Mutating a minibinder against bacterial holo-[acyl-carrier-protein] synthase

The starting design is a 63-residue helical minibinder that lays its first two helices across strands and neighbouring loops of the target, bacterial holo-[acyl-carrier-protein] synthase. All structures and effects on binding here are computed, not measured, and reflect how a model judges the predicted interface.

Target sequence: MAISPNIQLPPGGVLIGLGADIIEIARIRSVLLRHGERFIDRILTEEERTYCEGMAHPHKHIAARFAAKEAVSKCFTTGIGAELGWKSISVYHGQRHEPLVRLDARAQALLAQVKAERVLLTLSHTDNYAMAVAALVGAATPA

Starting binder sequence: MNYLERFVVSNFTKVIRGVKSKKEKEKMLKTLERFMKLMGLDSKKLIAEARKEVALGIDSDDQ

Backbone model:
């Protein structure tokens, strides 16, 4: 199924979209070796770049951001392109260190168009992979 | 499993089917469990179903 049907979630929200992505960290290392900062400048916001460069193992955190942007773009079914750019989706962290999604004006317009209110995101990485899982959630349908 | 539960499990197990390492699959299954919990789903029930699908190589395979 390419897009999620509008499904009521147990907390009372509506599932508008679901997306997931997994990437080999070695692929990110390879791209960085070949293209360096041009890749980072294209993919990451300044906030994301600062965070990843501050980490002991930046490649896995960069890979996680790449996977996150892919996963969120799948939620919208647009992919990354004219409607939704790489930097339209930015990962940051909340007070409990949970990953959160910041959307630019273009992406916020798309969120409203699909009647979603928020983006849920979970990230993970292993020695070889980074994975992201995302959902778009809208307001509960009145009973 | 109801439709929502099957939809969630099927979409997530599809993502990890190519991961060869059992240890790495397990970490990814734990990540899925956290996400199911974040969505307010019965994460323990659903992750048990996802583990079965991953272990048997049974997912909604369209490839």
């Amino acid at each position: 199924m390419a897009i999620s049907p509008n499904i009521q979630l147990p907390p009372g929200g509506v599932l508008i979209g679901l997306g997931a992505d997994i990437i080999e960290i070695a692929r990110i290392r390879s791209v960085l070796l070949r293209h360096g900062e041009r890749f980072i400048d294209r993919i990451l916001t300044e906030e994301e770049r600062t965070y990843c460069e501050g980490m002991a193992h930046p490649h896995k955190h960069i890979a996680a951001r790449f996977a996150a942007k892919e996963a969120v773009s799948k939620c919208f079914t647009t992919g990354i392109g004219a409607e939704l750019g790489w930097k339209s989706i930015s990962v940051y962290h909340g007070q409990r260190h949970e990953p959160l999604v910041r959307l630019d004006a273009r992406a916020q317009a798309l969120l409203a168009q699909v009647k979603a209110e928020r983006v849920l995101l979970t990230l993970s990485h292993t020695d070889n992979y980074a994975m992201a899982v995302a959902a778009l959630v809208g307001a509960a349908t009145p009973a | 499993m109801n439709y929502l539960e099957r939809f969630v499990v099927s979409n997530f197990t599809k993502v990890i089917r190519g991961v060869k390492s059992k240890k790495e699959k397990e970490k990814m299954l734990k990540t899925l469990e956290r996400f199911m919990k974040l969505m307010g789903l019965d994460s323990k029930k659903l992750i048990a179903e996802a583990r079965k699908e991953v272990a048997l190589g049974i997912d909604s395979d369209d490839q």

On binder helix 1, Tyr3, Leu4 and Phe7 cover the target's N-terminal region, including its Ile7, Leu9, Leu15 and Leu18. On binder helix 2, Met28 sits against target Ile22, Tyr129 and Met131, while Phe35 lies over the strands carrying target Thr122 and Val133. Binder Glu24, Lys27, Thr31 and Arg34 make hydrogen bonds along the target stretch from Leu123 to Asn128. This is the first working design, and each mutant is compared with the working design it comes from. All mutations are in the binder.

1. V8I with E24K is predicted to destabilize the complex strongly. The mutant cannot be placed reliably, so only the old contacts offer clues. Binder Val8 merely grazes target Leu18, whereas Glu24 hydrogen-bonds to target Thr126 and Asn128. Lysine reverses the charge and cannot accept hydrogen bonds, which may be the larger cost.

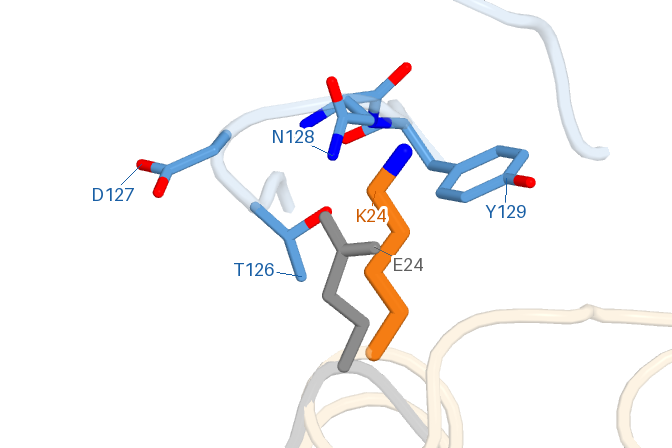
E24K overlaid on the earlier pose near target Thr126 to Tyr129, with the old side chain gray, the new one orange and target residues blue. Each close-up shows one of several predicted models, with close polar atoms joined by dashes; the description keeps to bonds found in a majority of the models.

2. L4I with N11L is predicted to diminish binding sharply. In the working design, these helix 1 residues meet target Ile7 and Leu9 (Leu4) and target Leu18 (Asn11). The mutant has no dependable docking, and those contacts do not explain why hydrophobic replacements fare so poorly against hydrophobic partners.

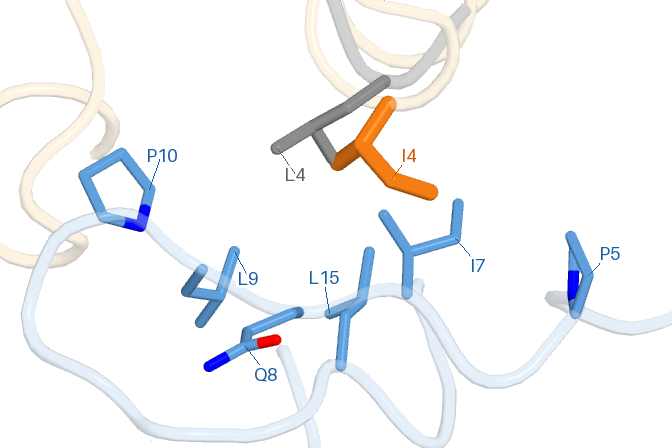
L4I overlaid on the earlier pose, beside target Ile7, Leu9 and Leu15.

3. Combining L4F and G40W is predicted to destabilize the complex severely. Binder Leu4 rests against target Ile7 and Leu9, and loop residue Gly40 skims target Pro10 and Pro11. No trustworthy arrangement emerges afterward. The rings may crowd this target loop, or the binder's own loop may need glycine's flexibility.

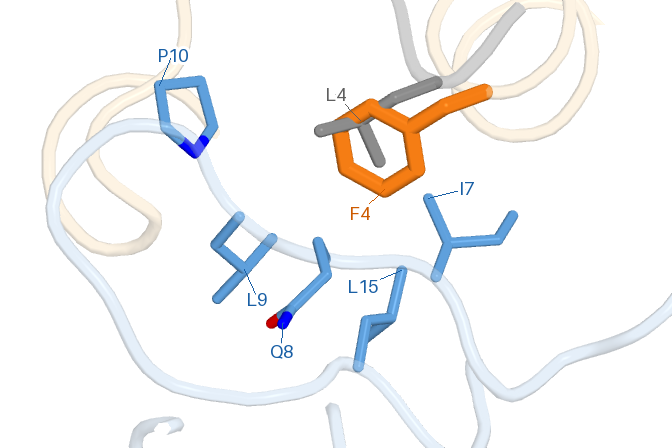
L4F beside target Ile7, Leu9, Pro10 and Leu15.

4. Y3H and M28S together are predicted to diminish binding greatly. Binder Tyr3 touches target Ile7, and Met28 reaches among target Ile22, Tyr129 and Met131. The mutant's placement is uncertain, but a short, polar serine would probably leave that hydrophobic patch unfilled.

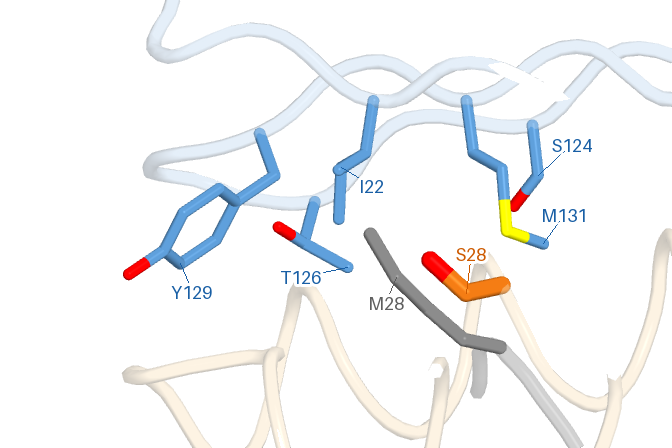
M28S overlaid on the earlier pose, near target Ile22, Tyr129 and Met131.

5. V8M with I16L is predicted to diminish binding. On helix 1, Met8 makes fuller contact with target Leu18 than valine does, while Leu16, like isoleucine, only brushes target Met131. Elsewhere, binder Met28, Phe35 and Met39 gain contacts, but Leu32 loses target Met131 and Phe35 loses target Leu121. This rearranged packing may offset the local gain.

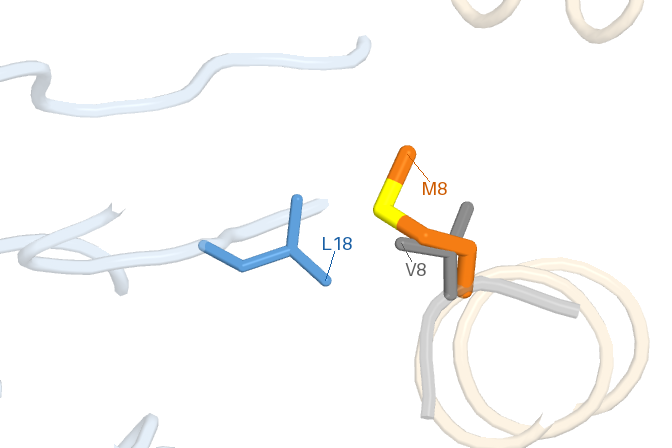
V8M next to target Leu18.

6. F7Y with E24Q is predicted to destabilize the complex markedly, and no reliable binding mode is found. Tyrosine adds a hydroxyl to a ring that lies against target Ser4, Pro5, Leu15 and Leu18. Glutamine removes the charge from the hydrogen-bond partner of target Thr126 and Asn128. Either small change could be responsible.

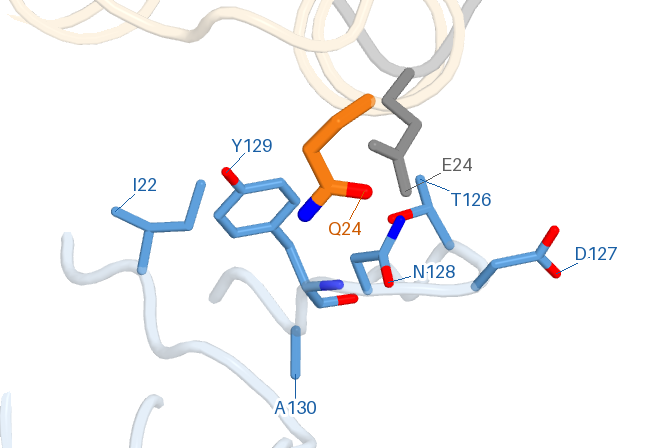
E24Q overlaid on the earlier pose, near target Thr126, Asn128 and Tyr129.

7. Y3K with K20Y is predicted to boost binding. In the loop after helix 1, Tyr20 rests against target Tyr129, which lysine hardly reaches, plausibly giving a useful aromatic contact. The binder's N-terminus also resettles: position 3 trades target Ile7 for Leu18, Leu4 moves to target Leu15 and Leu18, and Asn2 picks up target Ile7. The credit cannot be divided, and both mutations enter the working design.

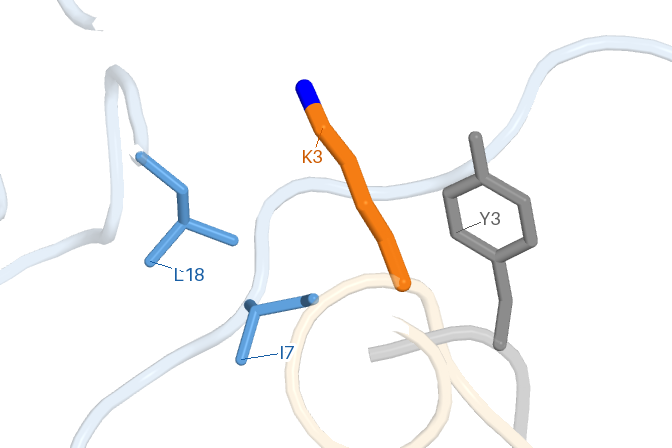
Y3K near target Ile7 and Leu18, with the old binder overlaid on the new pose.

8. Y20W with M28W is predicted to diminish binding steeply. Binder Trp20 adds target Ile22 to its Tyr129 contact. Trp28 keeps methionine's partners and spreads to target Ser124, His125, Thr126 and Ala130, while binder Thr31 loses target Thr122. The larger rings touch more of the target but may keep helix 2 from seating well.

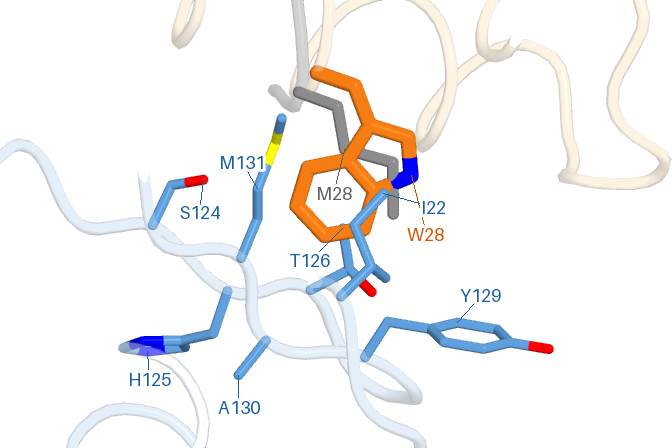
M28W among target Ile22, Ser124, Thr126, Tyr129 and Met131.

9. The L4Y and E24W mutant is predicted to destabilize the complex strongly, and its contacts cannot be assigned with confidence. Tyrosine would bring bulk and a hydroxyl to target Leu15 and Leu18. Tryptophan is unlikely to reproduce glutamate's hydrogen bonds to target Thr126 and Asn128.

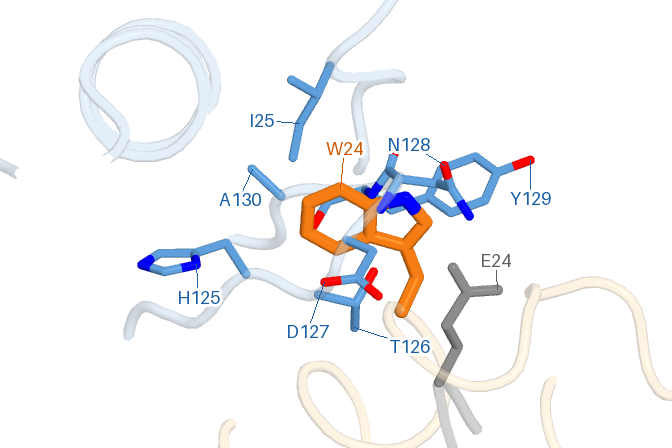
E24W overlaid on the earlier pose, near target Thr126, Asn128 and Tyr129.

10. K27I with F35N is predicted to diminish binding severely. Binder Lys27 hydrogen-bonds to the backbone of target His125, and Phe35 covers target Leu18, Val133, Ala134 and Ala135. The mutant has no well-defined placement. Asparagine seems too small and polar for that nonpolar surface, though isoleucine also gives up lysine's hydrogen-bond donor.

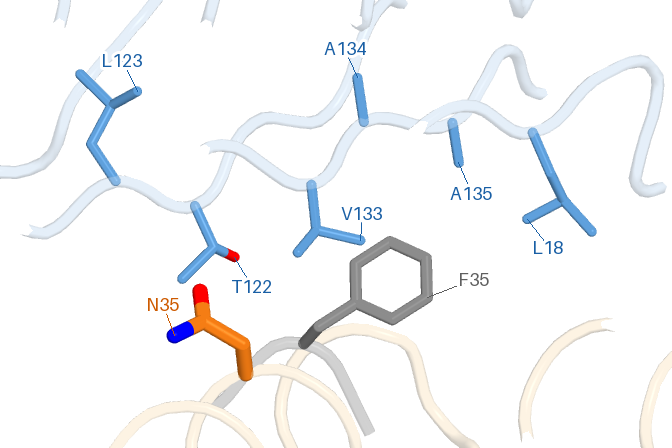
F35N overlaid on the earlier pose, over target Leu18 and Val133 to Ala135.

11. E24S with M39L is predicted to destabilize the complex. Binder Ser24 keeps the hydrogen bond to target Thr126 but loses target Asn128 and Tyr129. At the end of helix 2, Leu39 retains target Leu9 and loses target Ala135. Both replacements appear to lack the reach of the originals.

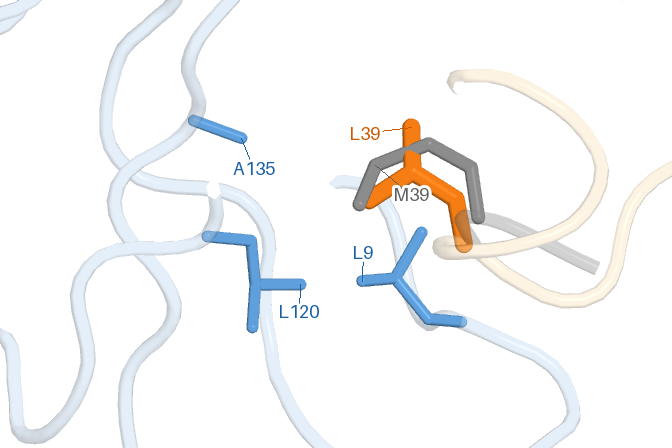
M39L near target Leu9, Leu120 and Ala135.

12. Pairing L4F with Y20W is predicted to diminish binding greatly. Binder Phe4 meets target Leu15 and Leu18 just as leucine does, and Trp20 touches target Ile22 as well as Tyr129. The contacts do not explain the drop. Each mutation has also fared poorly with another partner, hinting that extra bulk is unwelcome at these sites.

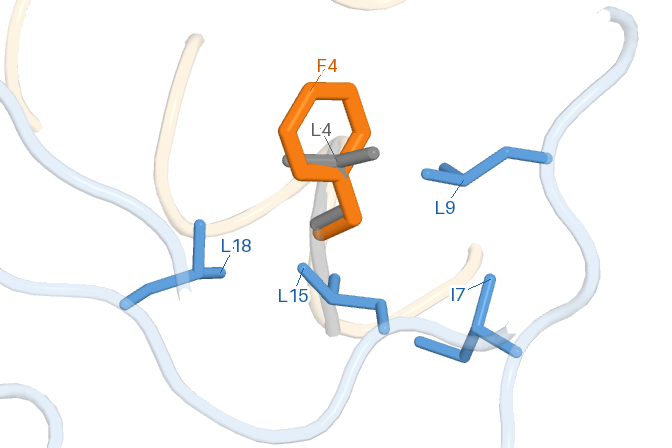
L4F beside target Ile7, Leu9, Leu15 and Leu18.

13. F7A with L32V is predicted to destabilize the complex sharply. In the working design, Phe7 spans target Leu18, Gly19, Ala20 and Val133, and Leu32 touches target Met131. With both shortened, the binder finds no convincing position, probably because too much hydrophobic packing is gone.

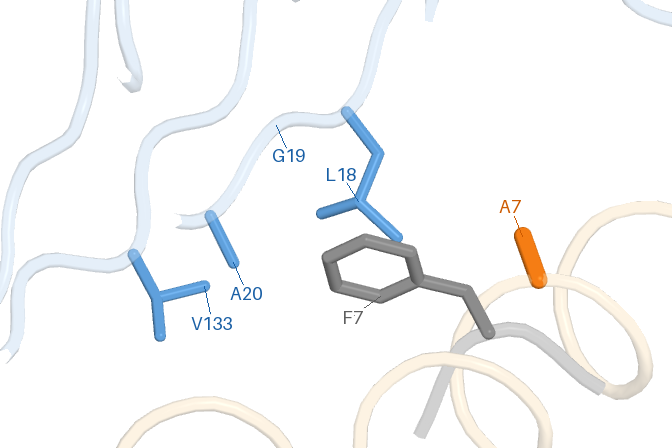
F7A over target Leu18, Gly19, Ala20 and Val133.

14. K27V with I47F is predicted to stabilize the complex. Binder Val27 keeps contact with target Thr126 but gives up target Ser124 and the His125 backbone hydrogen bond, so that bond appears dispensable. Position 47, on helix 3, has no steady target contact before or after; phenylalanine might help by bracing the binder's fold. Binder Tyr20 also gains target Ile22, while Arg34 loses target Thr122. Both mutations join the working design, their separate effects unknown.

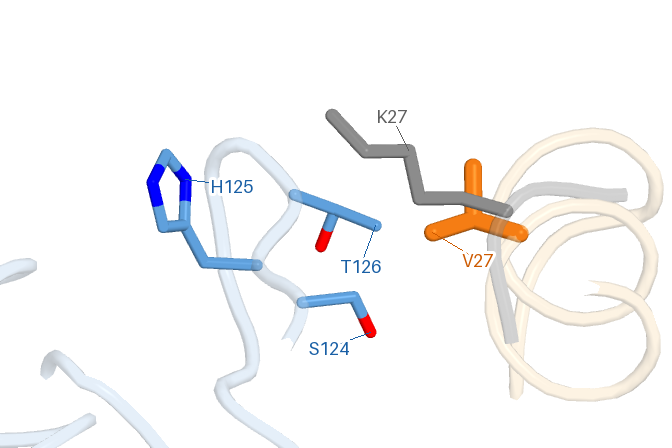
K27V beside target Ser124, His125 and Thr126.

15. E24L with F35M is predicted to diminish binding strongly, leaving the docking unresolved. Leucine's side chain cannot hydrogen-bond to target Thr126 or Asn128. Methionine stays hydrophobic but may cover target Leu18 and Val133 to Ala135 less well than a flat ring.

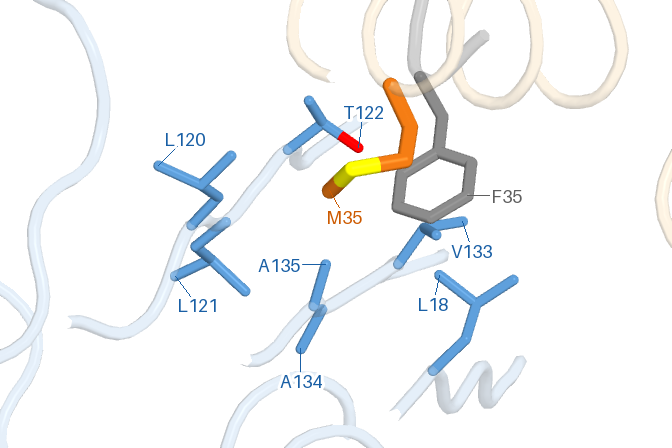
F35M over target Leu18, Thr122 and Val133 to Ala135.

16. E24M and F35W together are predicted to destabilize the complex severely, again without a credible bound arrangement. Methionine presumably forfeits the same hydrogen bonds, and tryptophan may be too large for the patch around target Val133. Because binder Glu24 changes too, neither this mutant nor the previous one isolates position 35.

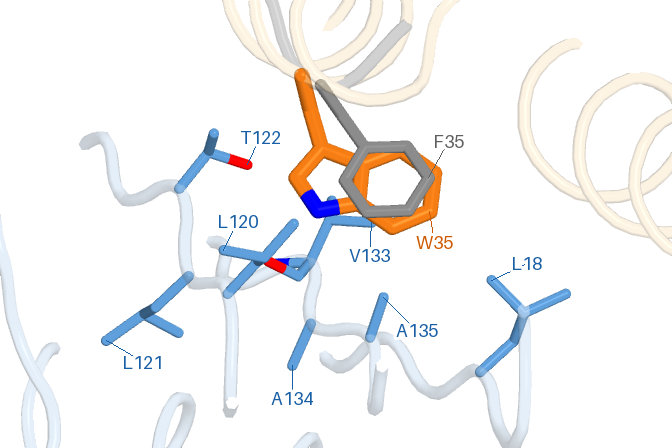
F35W overlaid on the earlier pose, over target Leu18 and Val133 to Ala135.

17. M39I with G40M is predicted to diminish binding markedly. Binder Met39 lies against target Leu9 and Ala135, whereas Ile39 only skims target Leu9, Pro10 and Leu120. Met40 gains fuller contact with target Pro10 and Pro11, apparently too little to repay the looser packing at 39 or the loss of a loop glycine.

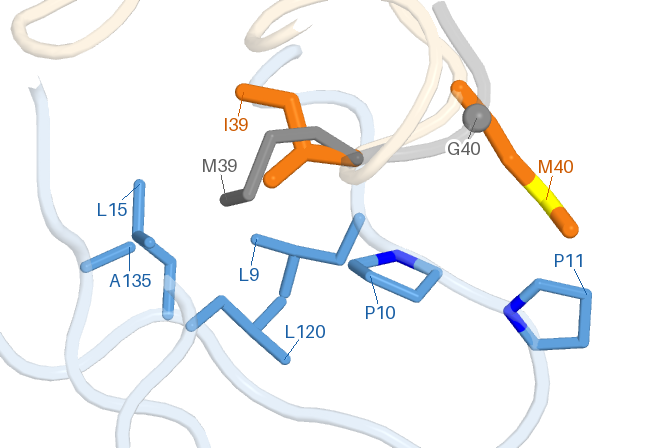
M39I and G40M near target Leu9, Pro10, Pro11 and Ala135.

18. V15N with E24Q is predicted to destabilize the complex greatly. Binder Val15, on helix 1, grazes target Ile22 and Met131, while Asn15 meets target Ala20. Gln24 lies against target Ile22 and Tyr129 without glutamate's hydrogen bonds. The binder shifts, and its residues 2 to 4 lose their contacts with target Ile7 and Leu18. This suggests that Glu24 helps hold the binder in register, although the polar Asn15 may contribute to the shift.

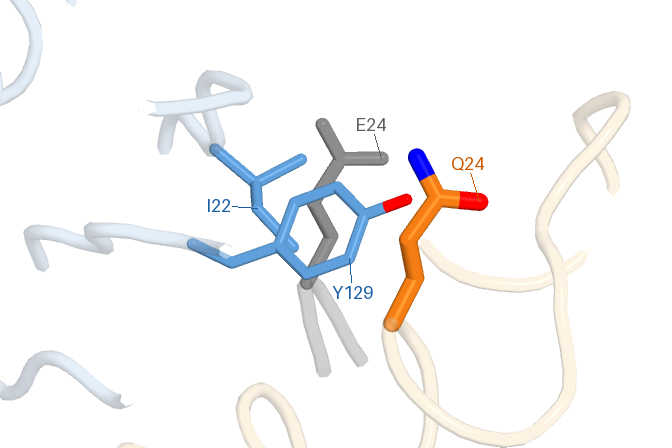
E24Q near target Ile22 and Tyr129, with the old binder overlaid on the new pose.

19. Y20K with F47L is predicted to diminish binding steeply. Binder Tyr20 lies against target Ile22 and Tyr129, while the restored lysine only brushes the latter. Position 47 still has no steady target contact. Binder Phe12 gains target Leu18, Ala20 and Val133, but residues 2 to 4 release target Ile7 and Leu18. The result fits a role for either aromatic ring, or both.

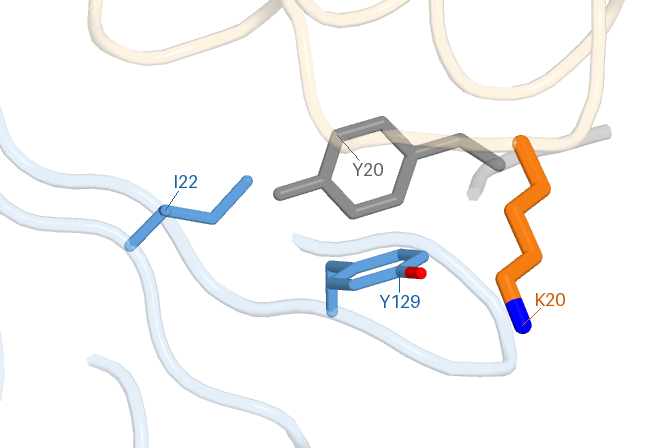
Y20K beside target Ile22 and Tyr129.

The best design overall is mutant 14, which carries Y3K, K20Y, K27V and I47F. It is predicted to stabilize the complex greatly relative to the start, and its interface is modelled with confidence.

Final binder sequence: MNKLERFVVSNFTKVIRGVYSKKEKEVMLKTLERFMKLMGLDSKKLFAEARKEVALGIDSDDQ

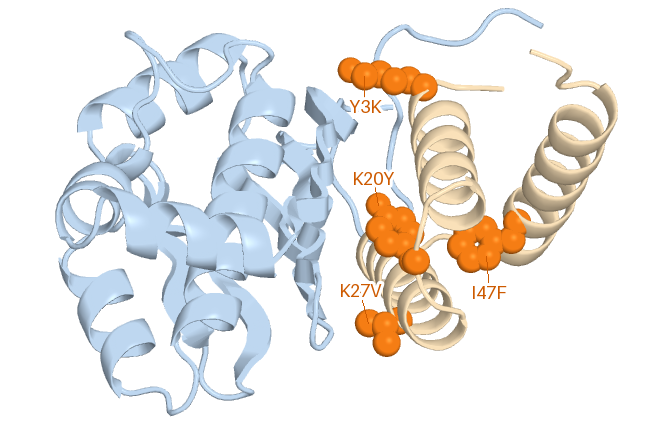
The whole final complex, with the target pale blue, the binder pale orange and side chains that differ from the start as orange spheres.

The predictions favor a binder that covers the target's hydrophobic strands with closely fitting side chains and hydrogen-bonds along one side of them. Since mutations come in pairs, preferences at single positions remain inferences. The packing rests on phenylalanines at binder positions 7 and 35, over target Leu18 and Val133, and on long, flexible methionines at 28 and 39, supported by Leu4 and Leu32. On the polar side, the predictions favor glutamate at 24, facing target Thr126 and Asn128, as every mutant replacing it fares worse. Binder Thr31 and Arg34, never mutated, add hydrogen bonds to target Ser124 and the Leu123 backbone.

The predictions also favor binder Tyr20 against target Ile22 and Tyr129, together with Lys3, and a compact Val27 together with Phe47 away from the interface. They disfavor small or polar replacements for the hydrophobic anchors, aromatic rings at 4, tryptophan at 20 or 28, and large residues in place of Gly40, even where these touch more of the target.